A tryptophan, set in a helix near the start of the chain, marked the surface studied here on the target, a DUF2591 domain-containing protein from Xenorhabdus. The binder was a 120-residue nanobody, with residues numbered sequentially along each chain and not by an antibody scheme.

Target sequence: MKLKTSELTGQALDWAVAKSIGLPAIVTPFGNLIIKGMEDYTPSTDWAQCGQLIDTYLIELNNHVTSENEVEHWATCMDEYIYGSTALEAACRIVVHVKLGDEIEIPDELVEGV

Starting nanobody: DVQLVESGGGLVQAGGSLGLSCAASGTIFSNAAMGWYRQAPGKQREMVATSYPLGLISYADSAKGRFTISRDNAKNTVYLQMNSLKPEDTAVYYCNYYYAVNPYEEEEYWGQGTQVTVSS

Structure prediction before any mutation:
């Protein structure tokens, strides 16, 4: 299923990050993301895992408090930027964006109903 | 087209140490994952240690604290230092090379294996 990088969330985003950096990502028939030889890879929700991406790609994390008292997040890398609902989501999306572009083919098992 | 040559296997007494190496040649990429798997008779092949891109490293629980994986990208070689060896570590150790050509294509290569035997 072809999706916009700016709309990736959850396991679809984690998979896209894994593919962006060359990890051996496996998708089970039940829609679970497994990295061969690794227990969990969830950089979109794990600060320690995302921190390695931030450090490696020199990602800038930005935020702004709106007039409605909501927080907007975006990340920048290589003069590109992308928004996310959290800092981690923005950081993961910008990695996918700069490595794989604006659209990516996501395994259907990761997109269905979540 | 990647060829992997393992070396360093052999017979060692329990409590001893052994170093394995695996040199990759052919069409190789700096962002490939390289690691070590092992298979004992009658058991499934299991991951021991893997060096991933971006300096990420994973160890099996049985290897933590005793084994150390390291990598020399200039030589396209991965090393496994095995300390405090136990008879349970007896297996054929295989070098693994994994590279994602793109998000939808991947290449995986295995060495022929090197025997490690730990006597009690």
């Amino acid at each position: 299923m072809k999706l916009k990088t700016s709309e990736l969330t959850g396991q679809a985003l984690d998979w896209a990050v894994a593919k962006s950096i060359g990890l051996p990502a496996i998708v089970t028939p039940f829609g679970n993301l497994i990295i061969k030889g690794m227990e969990d890879y969830t950089p979109s929700t794990d600060w320690a895992q995302c921190g390695q991406l931030i450090d490696t790609y020199l990602i800038e994390l930005n935020n702004h408090v709106t007039s409605e008292n909501e927080v907007e997040h975006w990340a920048t890398c290589m003069d590109e930027y992308i928004y996310g609902s959290t800092a981690l989501e923005a950081a993961c999306r910008i990695v996918v964006h700069v490595k794989l572009g604006d659209e990516i083919e996501i395994p259907d098992e990761l997109v269905e109903g979540v | 087209d990647v060829q992997l040559v393992e070396s360093g296997g052999g017979l060692v007494q329990a409590g001893g140490s052994l170093g394995l190496s695996c040199a990759a040649s052919g069409t190789i990429f700096s962002n490939a994952a390289m690691g070590w798997y092992r298979q004992a008779p009658g058991k499934q092949r299991e991951m021991v240690a893997t060096s991933y891109p971006l300096g990420l490293i994973s160890y099996a629980d049985s290897a933590k604290g005793r084994f150390t994986i390291s990598r020399d990208n200039a030589k396209n070689t991965v090393y496994l230092q095995m300390n405090s060896l136990k008879p349970e570590d007896t297996a054929v150790y295989y070098c693994n090379y994994y590279y994602a050509v793109n998000p939808y294509e991947e290449e995986e290569y295995w060495g022929q294996g090197t025997q490690v035997t730990v006597s009690s």

All structures and effects below were predictions from a structural model, plausible but never checked by experiment. The starting nanobody could not be placed on the target with confidence. Each mutant carried one substitution in the binder and was compared with the best design so far.

## Mutant 1: Ser58 to Glu

Owing to Ser58 to Glu in CDR2, the predicted complex weakened. Neither version had a dependable placement, so no contact could explain the cost of the added negative charge. Ser58 stayed.

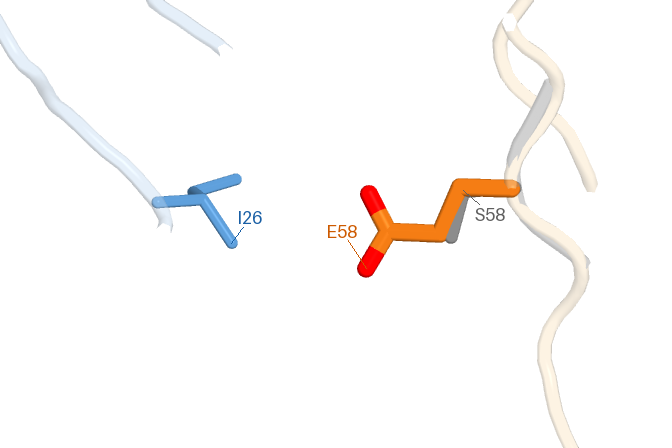
Ser58 to Glu near target Ile26, with the old binder laid onto the new pose, the old side chain gray, the new one orange and target residues blue. These views use one predicted model apiece and draw its polar contacts as dashes; the text goes by what most predictions agree on, which may be fewer bonds.

## Mutant 2: Leu54 to Asp

The Leu54 to Asp mutant was assessed next, and its predicted binding was far stronger than that of the starting design. The nanobody now settled into a defined position, with Asp54 in CDR2 resting against target Ile21 and forming a salt bridge to target Lys99. The charge pair may have helped fix the loop in a way leucine could not. Asp54 was carried forward.

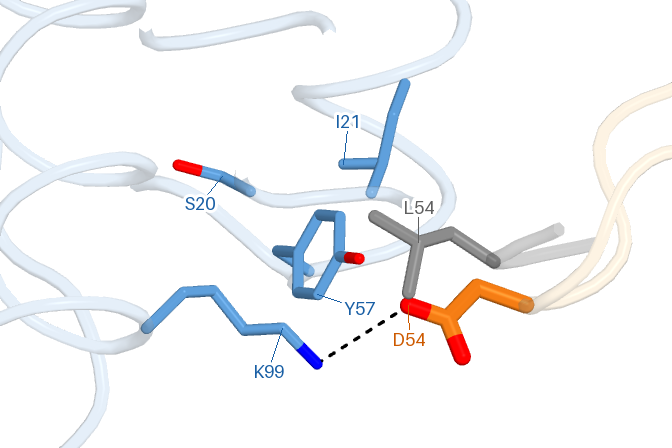
Leu54 to Asp beside target Ser20, Ile21, Tyr57 and Lys99, with the old binder laid onto the new pose.

## Mutant 3: Glu108 to Leu

Glu108 to Leu was flagged for a large predicted loss of affinity. In CDR3, Glu108 had formed a salt bridge with target Lys36, and with leucine the binder's placement became uncertain. An uncharged side chain cannot replace that pairing, which was the likely cause. Glu108 was retained.

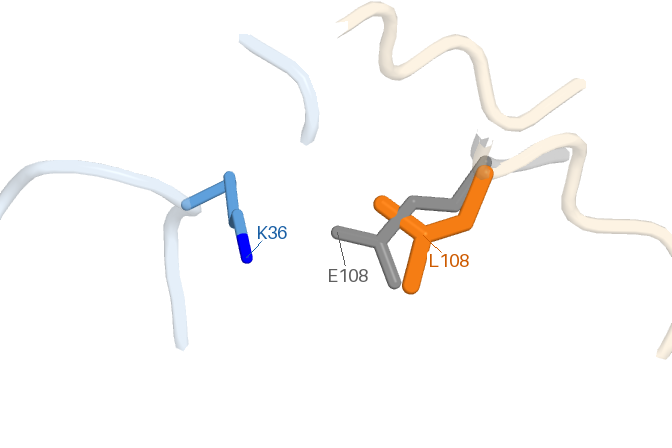
Glu108 to Leu beside target Lys36, with the mutant laid onto the earlier design's pose.

## Mutant 4: Ala100 to Thr

Once Ala100 to Thr was introduced, the nanobody became a tighter binder in the model. Alanine at this CDR3 position had lain against target Pro24; threonine kept that contact and reached target Ile26 too, suggesting that a small branched side chain filled the space better.

Elsewhere, binder Ala33 and Tyr52 eased away from Pro24. Tyr52 gained contact with target Ile35 and a hydrogen bond to the backbone of target Met38, while binder Glu106 met Ile26. These shifts may have contributed. Thr100 joined Asp54 in the best design so far.

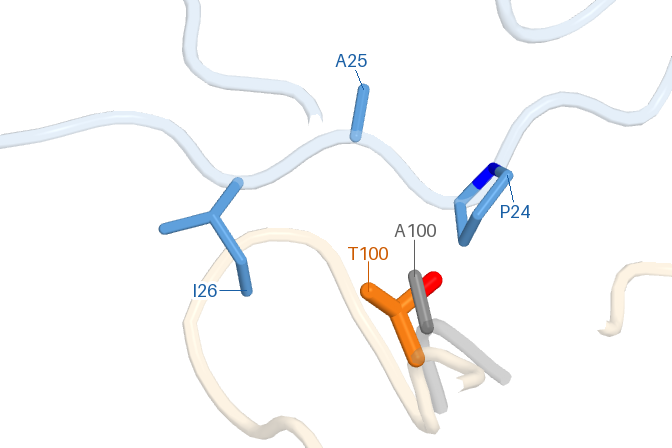
Ala100 to Thr beside target Pro24, Ala25 and Ile26.

## Mutant 5: Glu108 to Leu

With Glu108 to Leu, now on the Thr100 background, the binder was expected to hold the target far less avidly than the best design so far. Glu108 had both leaned against target Lys36 and paired with its charge, and leucine again left no reliable binding position. The improvement at position 100 had apparently not made the salt bridge dispensable, so Glu108 stayed.

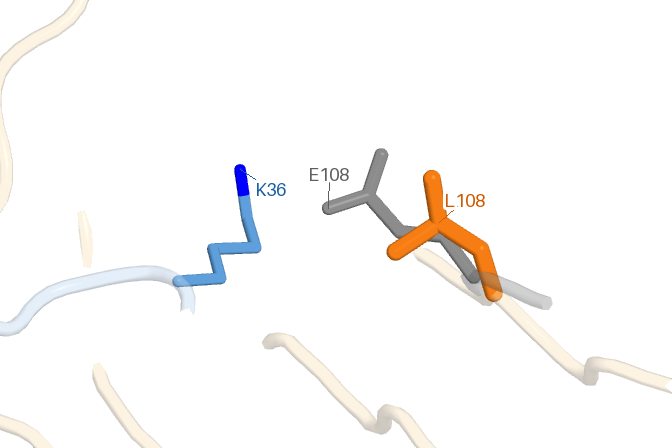
Glu108 to Leu at target Lys36, with the mutant superimposed on the earlier design's pose.

## Mutant 6: Thr100 to Met

Thr100 to Met weakened the modelled complex sharply. Threonine had fitted against target Pro24 and Ile26, whereas the methionine mutant could not be placed reliably. Since alanine was tolerated and threonine preferred, the space seemed to accept a little bulk but not a long side chain. Thr100 was kept.

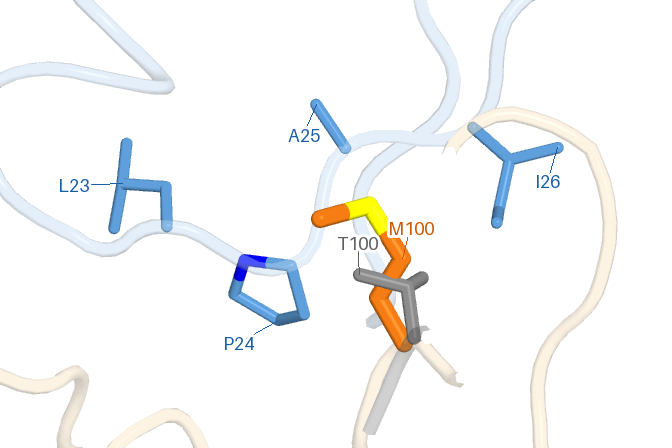
Thr100 to Met beside target Leu23, Pro24, Ala25 and Ile26.

## Mutant 7: Ala33 to Ile

For the Ala33 to Ile mutant, computed binding was far weaker than for the best design so far. Ala33 in CDR1 had only grazed target Pro24, and with isoleucine the model lost its defined arrangement. The light contact had perhaps not meant spare room for a branched side chain. Ala33 remained.

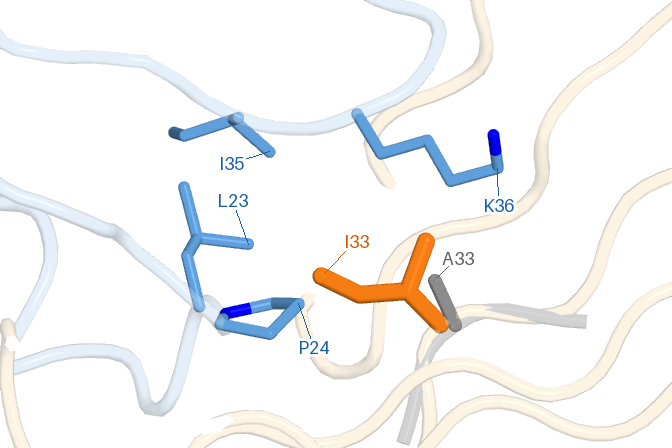
Ala33 to Ile near target Leu23, Pro24, Ile35 and Lys36, with the mutant laid onto the earlier design's pose.

## Mutant 8: Asp54 to Phe

Asp54 to Phe was flagged for a predicted gain in affinity. In the best design so far, Asp54 had touched target Ile21 and hydrogen-bonded to target Tyr57. Phenylalanine gave up that bond but lay against target Ile21, Gln52, Leu53, Thr56 and Tyr57, all helical residues. Binder Pro53 also gained contact with target Leu23.

The broad, flat ring probably covered enough of this partly hydrophobic patch to outweigh the lost polar bond. Phe54 was carried forward alongside Thr100.

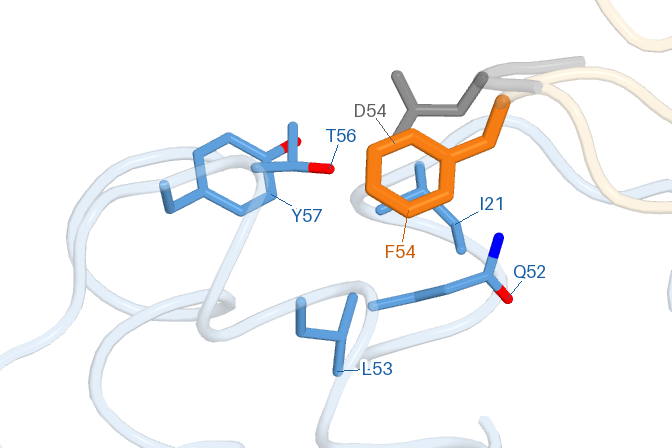
Asp54 to Phe among target Ile21, Gln52, Leu53, Thr56 and Tyr57.

## Mutant 9: Pro53 to Phe

Once Pro53 to Phe was made, the nanobody became a much weaker binder by prediction. Pro53 in CDR2 had nestled against target Gly22 and Leu23, and its replacement left the placement unresolved. Phenylalanine may have been too large for so close an approach, or the loop may have needed proline's backbone restraint. Pro53 stayed.

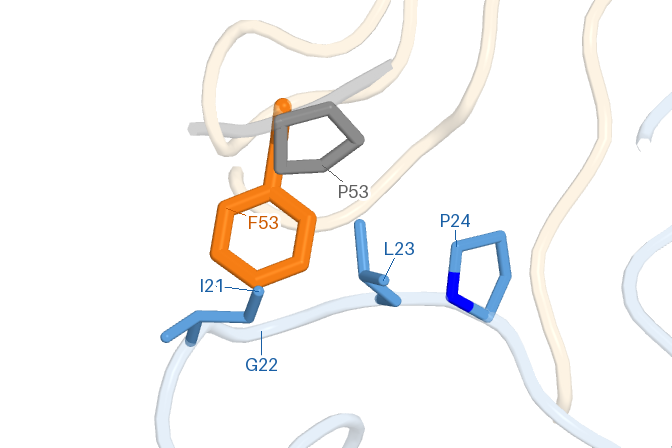
Pro53 to Phe near target Ile21, Gly22, Leu23 and Pro24, with the mutant laid onto the earlier design's pose.

## Mutant 10: Tyr104 to Arg

The binder with Tyr104 to Arg was expected to bind far less avidly than the best design so far. Tyr104 in CDR3 had rested on target Glu109 and hydrogen-bonded to it. Arginine could in principle pair with that acid, yet no trustworthy complex emerged. The ring's shape and the position of its hydroxyl seemed to matter more than opposite charge, and Tyr104 was kept.

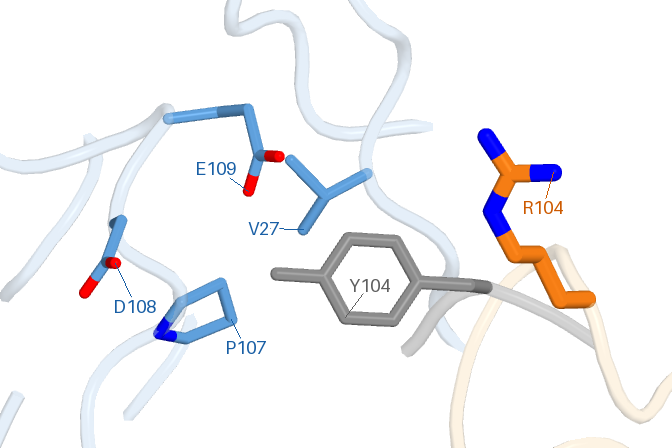
Tyr104 to Arg near target Val27, Pro107, Asp108 and Glu109, with the mutant laid onto the earlier design's pose.

## Mutant 11: Tyr99 to Trp

With Tyr99 to Trp, the predicted complex held about as well as before. Both aromatic residues at this CDR3 position merely brushed target Pro24, so the larger ring apparently found no extra surface to use. Tyr99 was left in place.

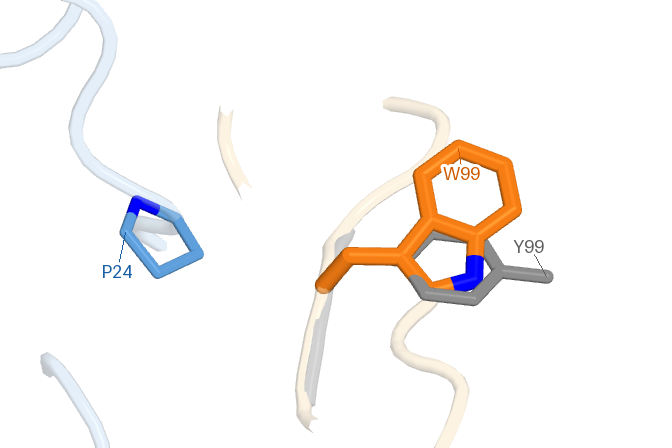
Tyr99 to Trp beside target Pro24.

## Mutant 12: Ala33 to Pro

Assessed against the best design so far, the Ala33 to Pro mutant had far weaker predicted binding. Proline pressed more fully on target Pro24 than alanine had. Binder Tyr52 gained contact with target Leu23, binder Leu56 met target Gln52, and binder Tyr98 hydrogen-bonded to the backbone of target Lys36. Meanwhile, binder Pro53 lost Leu23 and binder Thr100 lost target Ala25.

These exchanges did not explain so large a drop. Together with the isoleucine result, it suggested that position 33 tolerated little beyond alanine, which stayed.

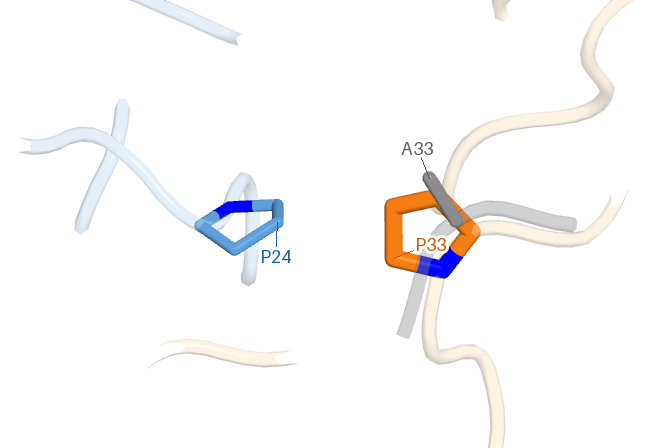
Ala33 to Pro beside target Pro24.

## Mutant 13: Glu106 to Leu

Glu106 to Leu was flagged as probably neutral for predicted affinity. Glu106 in CDR3 had lain against target Ile26, which leucine only skimmed, while binder Tyr98 gained a hydrogen bond to the backbone of target Lys36. The charge here seemed dispensable, but a hydrophobic replacement brought no advantage. Glu106 remained.

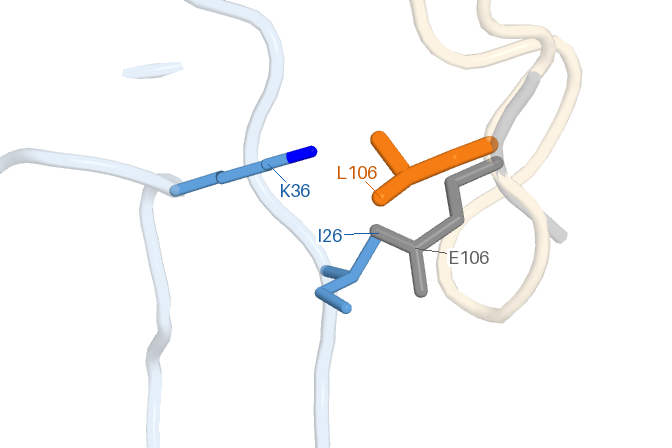
Glu106 to Leu with target Ile26 and Lys36.

## Mutant 14: Asn31 to Phe

Once Asn31 to Phe was introduced, predicted binding became far weaker. Asn31 in CDR1 had made only glancing contact with the target loop at Gly22, Leu23 and Pro24, and the mutant had no dependable position. A bulky ring may have crowded that loop or disturbed CDR1. Asn31 was retained.

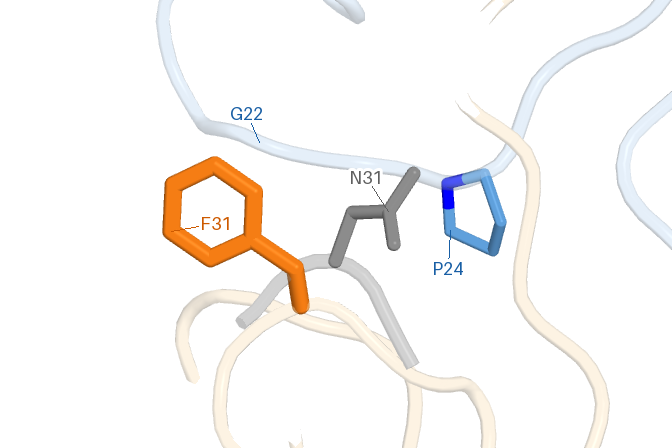
Asn31 to Phe near target Gly22 and Pro24, with the mutant laid onto the earlier design's pose.

## Mutant 15: Phe54 to Val

The binder with Phe54 to Val was expected to bind less avidly than the best design so far. Valine still met target Ile21 and made a backbone hydrogen bond with target Gln52, but lost the ring's wider coverage of the helical patch. Binder Asn31 closed on target Gly22, and binder Leu56 traded target Met38 for Gln52. These adjustments apparently could not compensate for the smaller side chain, so Phe54 stayed.

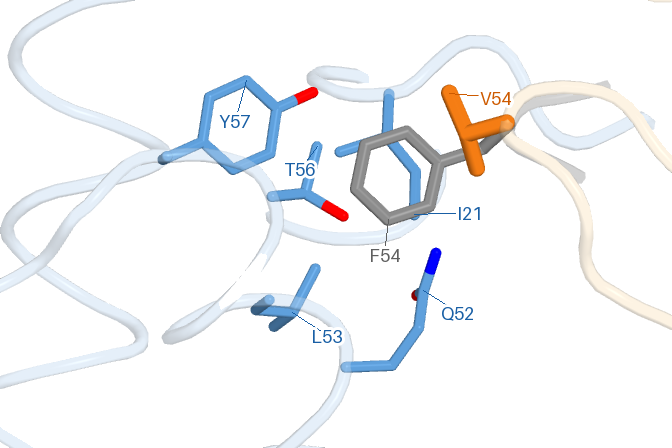
Phe54 to Val among target Ile21, Gln52, Leu53, Thr56 and Tyr57.

## Mutant 16: Phe54 to Leu

Owing to Phe54 to Leu, the modelled complex weakened greatly. Restoring the starting residue removed the ring from the helical patch and left the placement uncertain, even with Thr100 present. Hydrophobicity alone evidently did not suffice, though the contacts did not show why leucine fared worse than the smaller valine. Phe54 was kept.

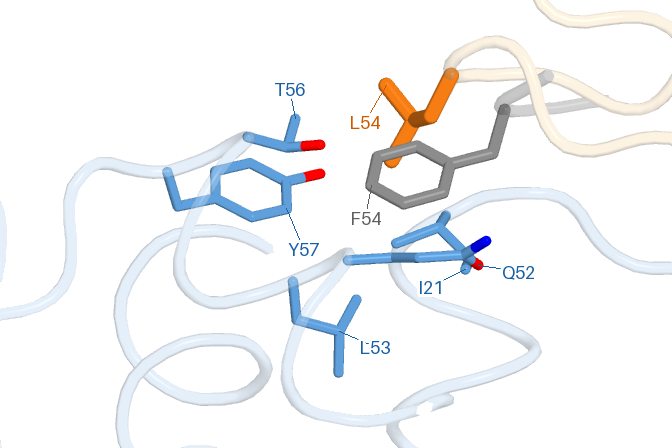
Phe54 to Leu beside target Ile21, Gln52, Leu53, Thr56 and Tyr57.

## Mutant 17: Phe54 to Asn

The Phe54 to Asn mutant showed weaker computed binding than the best design so far. Of the ring's partners, asparagine kept only target Ile21, and contact with target Leu23 passed from binder Pro53 to binder Tyr52. Like aspartate and valine, it supported a defined complex but covered less of the patch, which probably explained the loss. Phe54 remained.

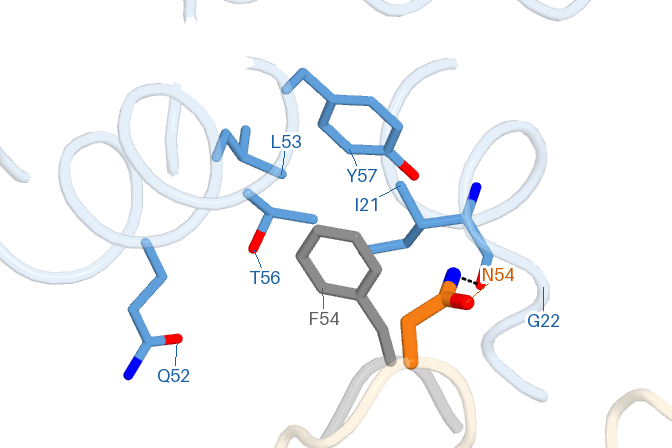
Phe54 to Asn near target Ile21, Gly22, Gln52, Leu53, Thr56 and Tyr57.

## Mutant 18: Leu56 to Ile

Leu56 to Ile was flagged as making little difference to predicted affinity. Leu56 in CDR2 had touched target Leu23 and Met38, while isoleucine held only Leu23. This position's contact with Met38 therefore seemed to contribute little. With nothing gained, Leu56 stayed.

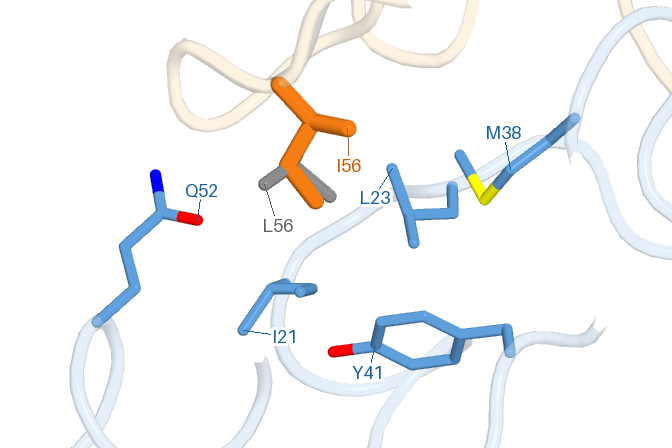
Leu56 to Ile near target Ile21, Leu23, Met38, Tyr41 and Gln52.

## Mutant 19: Tyr52 to Val

Once Tyr52 to Val was made, the nanobody became a far weaker binder in the model. Tyr52 in CDR2 had lain against target Ile35 and Met38 and hydrogen-bonded to the backbone of target Lys36, Gly37 and Met38. Valine kept the nonpolar contacts and added target Pro24, but its side chain cannot form hydrogen bonds.

Binder Thr50 and Ser58 gained contact with Gly37 and Met38, respectively, while binder Pro53 lost target Gly22 and Leu23 and binder Thr100 lost target Ala25. Tyrosine's hydrogen bonds had probably kept the interface in register. Tyr52 was retained.

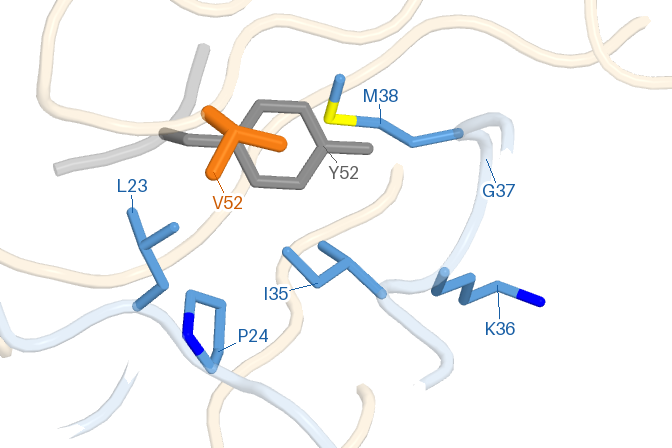
Tyr52 to Val among target Leu23, Pro24, Ile35, Lys36, Gly37 and Met38.

## The final design and what the target favored

The overall best design was mutant 8, which differed from the start by Leu54 to Phe and Ala100 to Thr. Its predicted binding was far stronger, and its interface was modelled with confidence.

Final nanobody: DVQLVESGGGLVQAGGSLGLSCAASGTIFSNAAMGWYRQAPGKQREMVATSYPFGLISYADSAKGRFTISRDNAKNTVYLQMNSLKPEDTAVYYCNYYYTVNPYEEEEYWGQGTQVTVSS

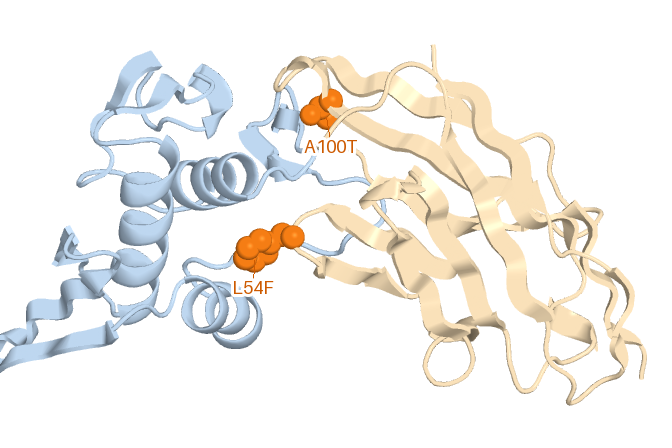
The whole final complex, with the target pale blue, the binder pale orange and the side chains that differ from the start as orange spheres.

In CDR2, the predictions favored an aromatic ring at position 54 against target Ile21, Gln52, Leu53, Thr56 and Tyr57. They also favored a compact proline at 53 beside target Gly22 and Leu23, and tyrosine at 52 to bond with the target backbone from Lys36 to Met38. In CDR3, they favored a small branched residue at 100 over target Pro24, Ala25 and Ile26, tyrosine at 104 against target Glu109, and an acid at 108 paired with target Lys36.

Other contacts went untested. Binder Tyr37 and Tyr98 lay against target Lys36, with Tyr98 also on target Pro24. Binder Pro103 rested on target Trp15, Val27 and Pro107 and shared a backbone hydrogen bond with Val27.

Binder positions 56, 99 and 106 accepted the substitutions tried without benefit. The predictions argued against added bulk at 31, 33, 53 and 100, all close to the target's Gly22 to Pro24 loop. They also disfavored giving up the ring at 54, the charge at 108, or the hydrogen-bonding tyrosines at 52 and 104.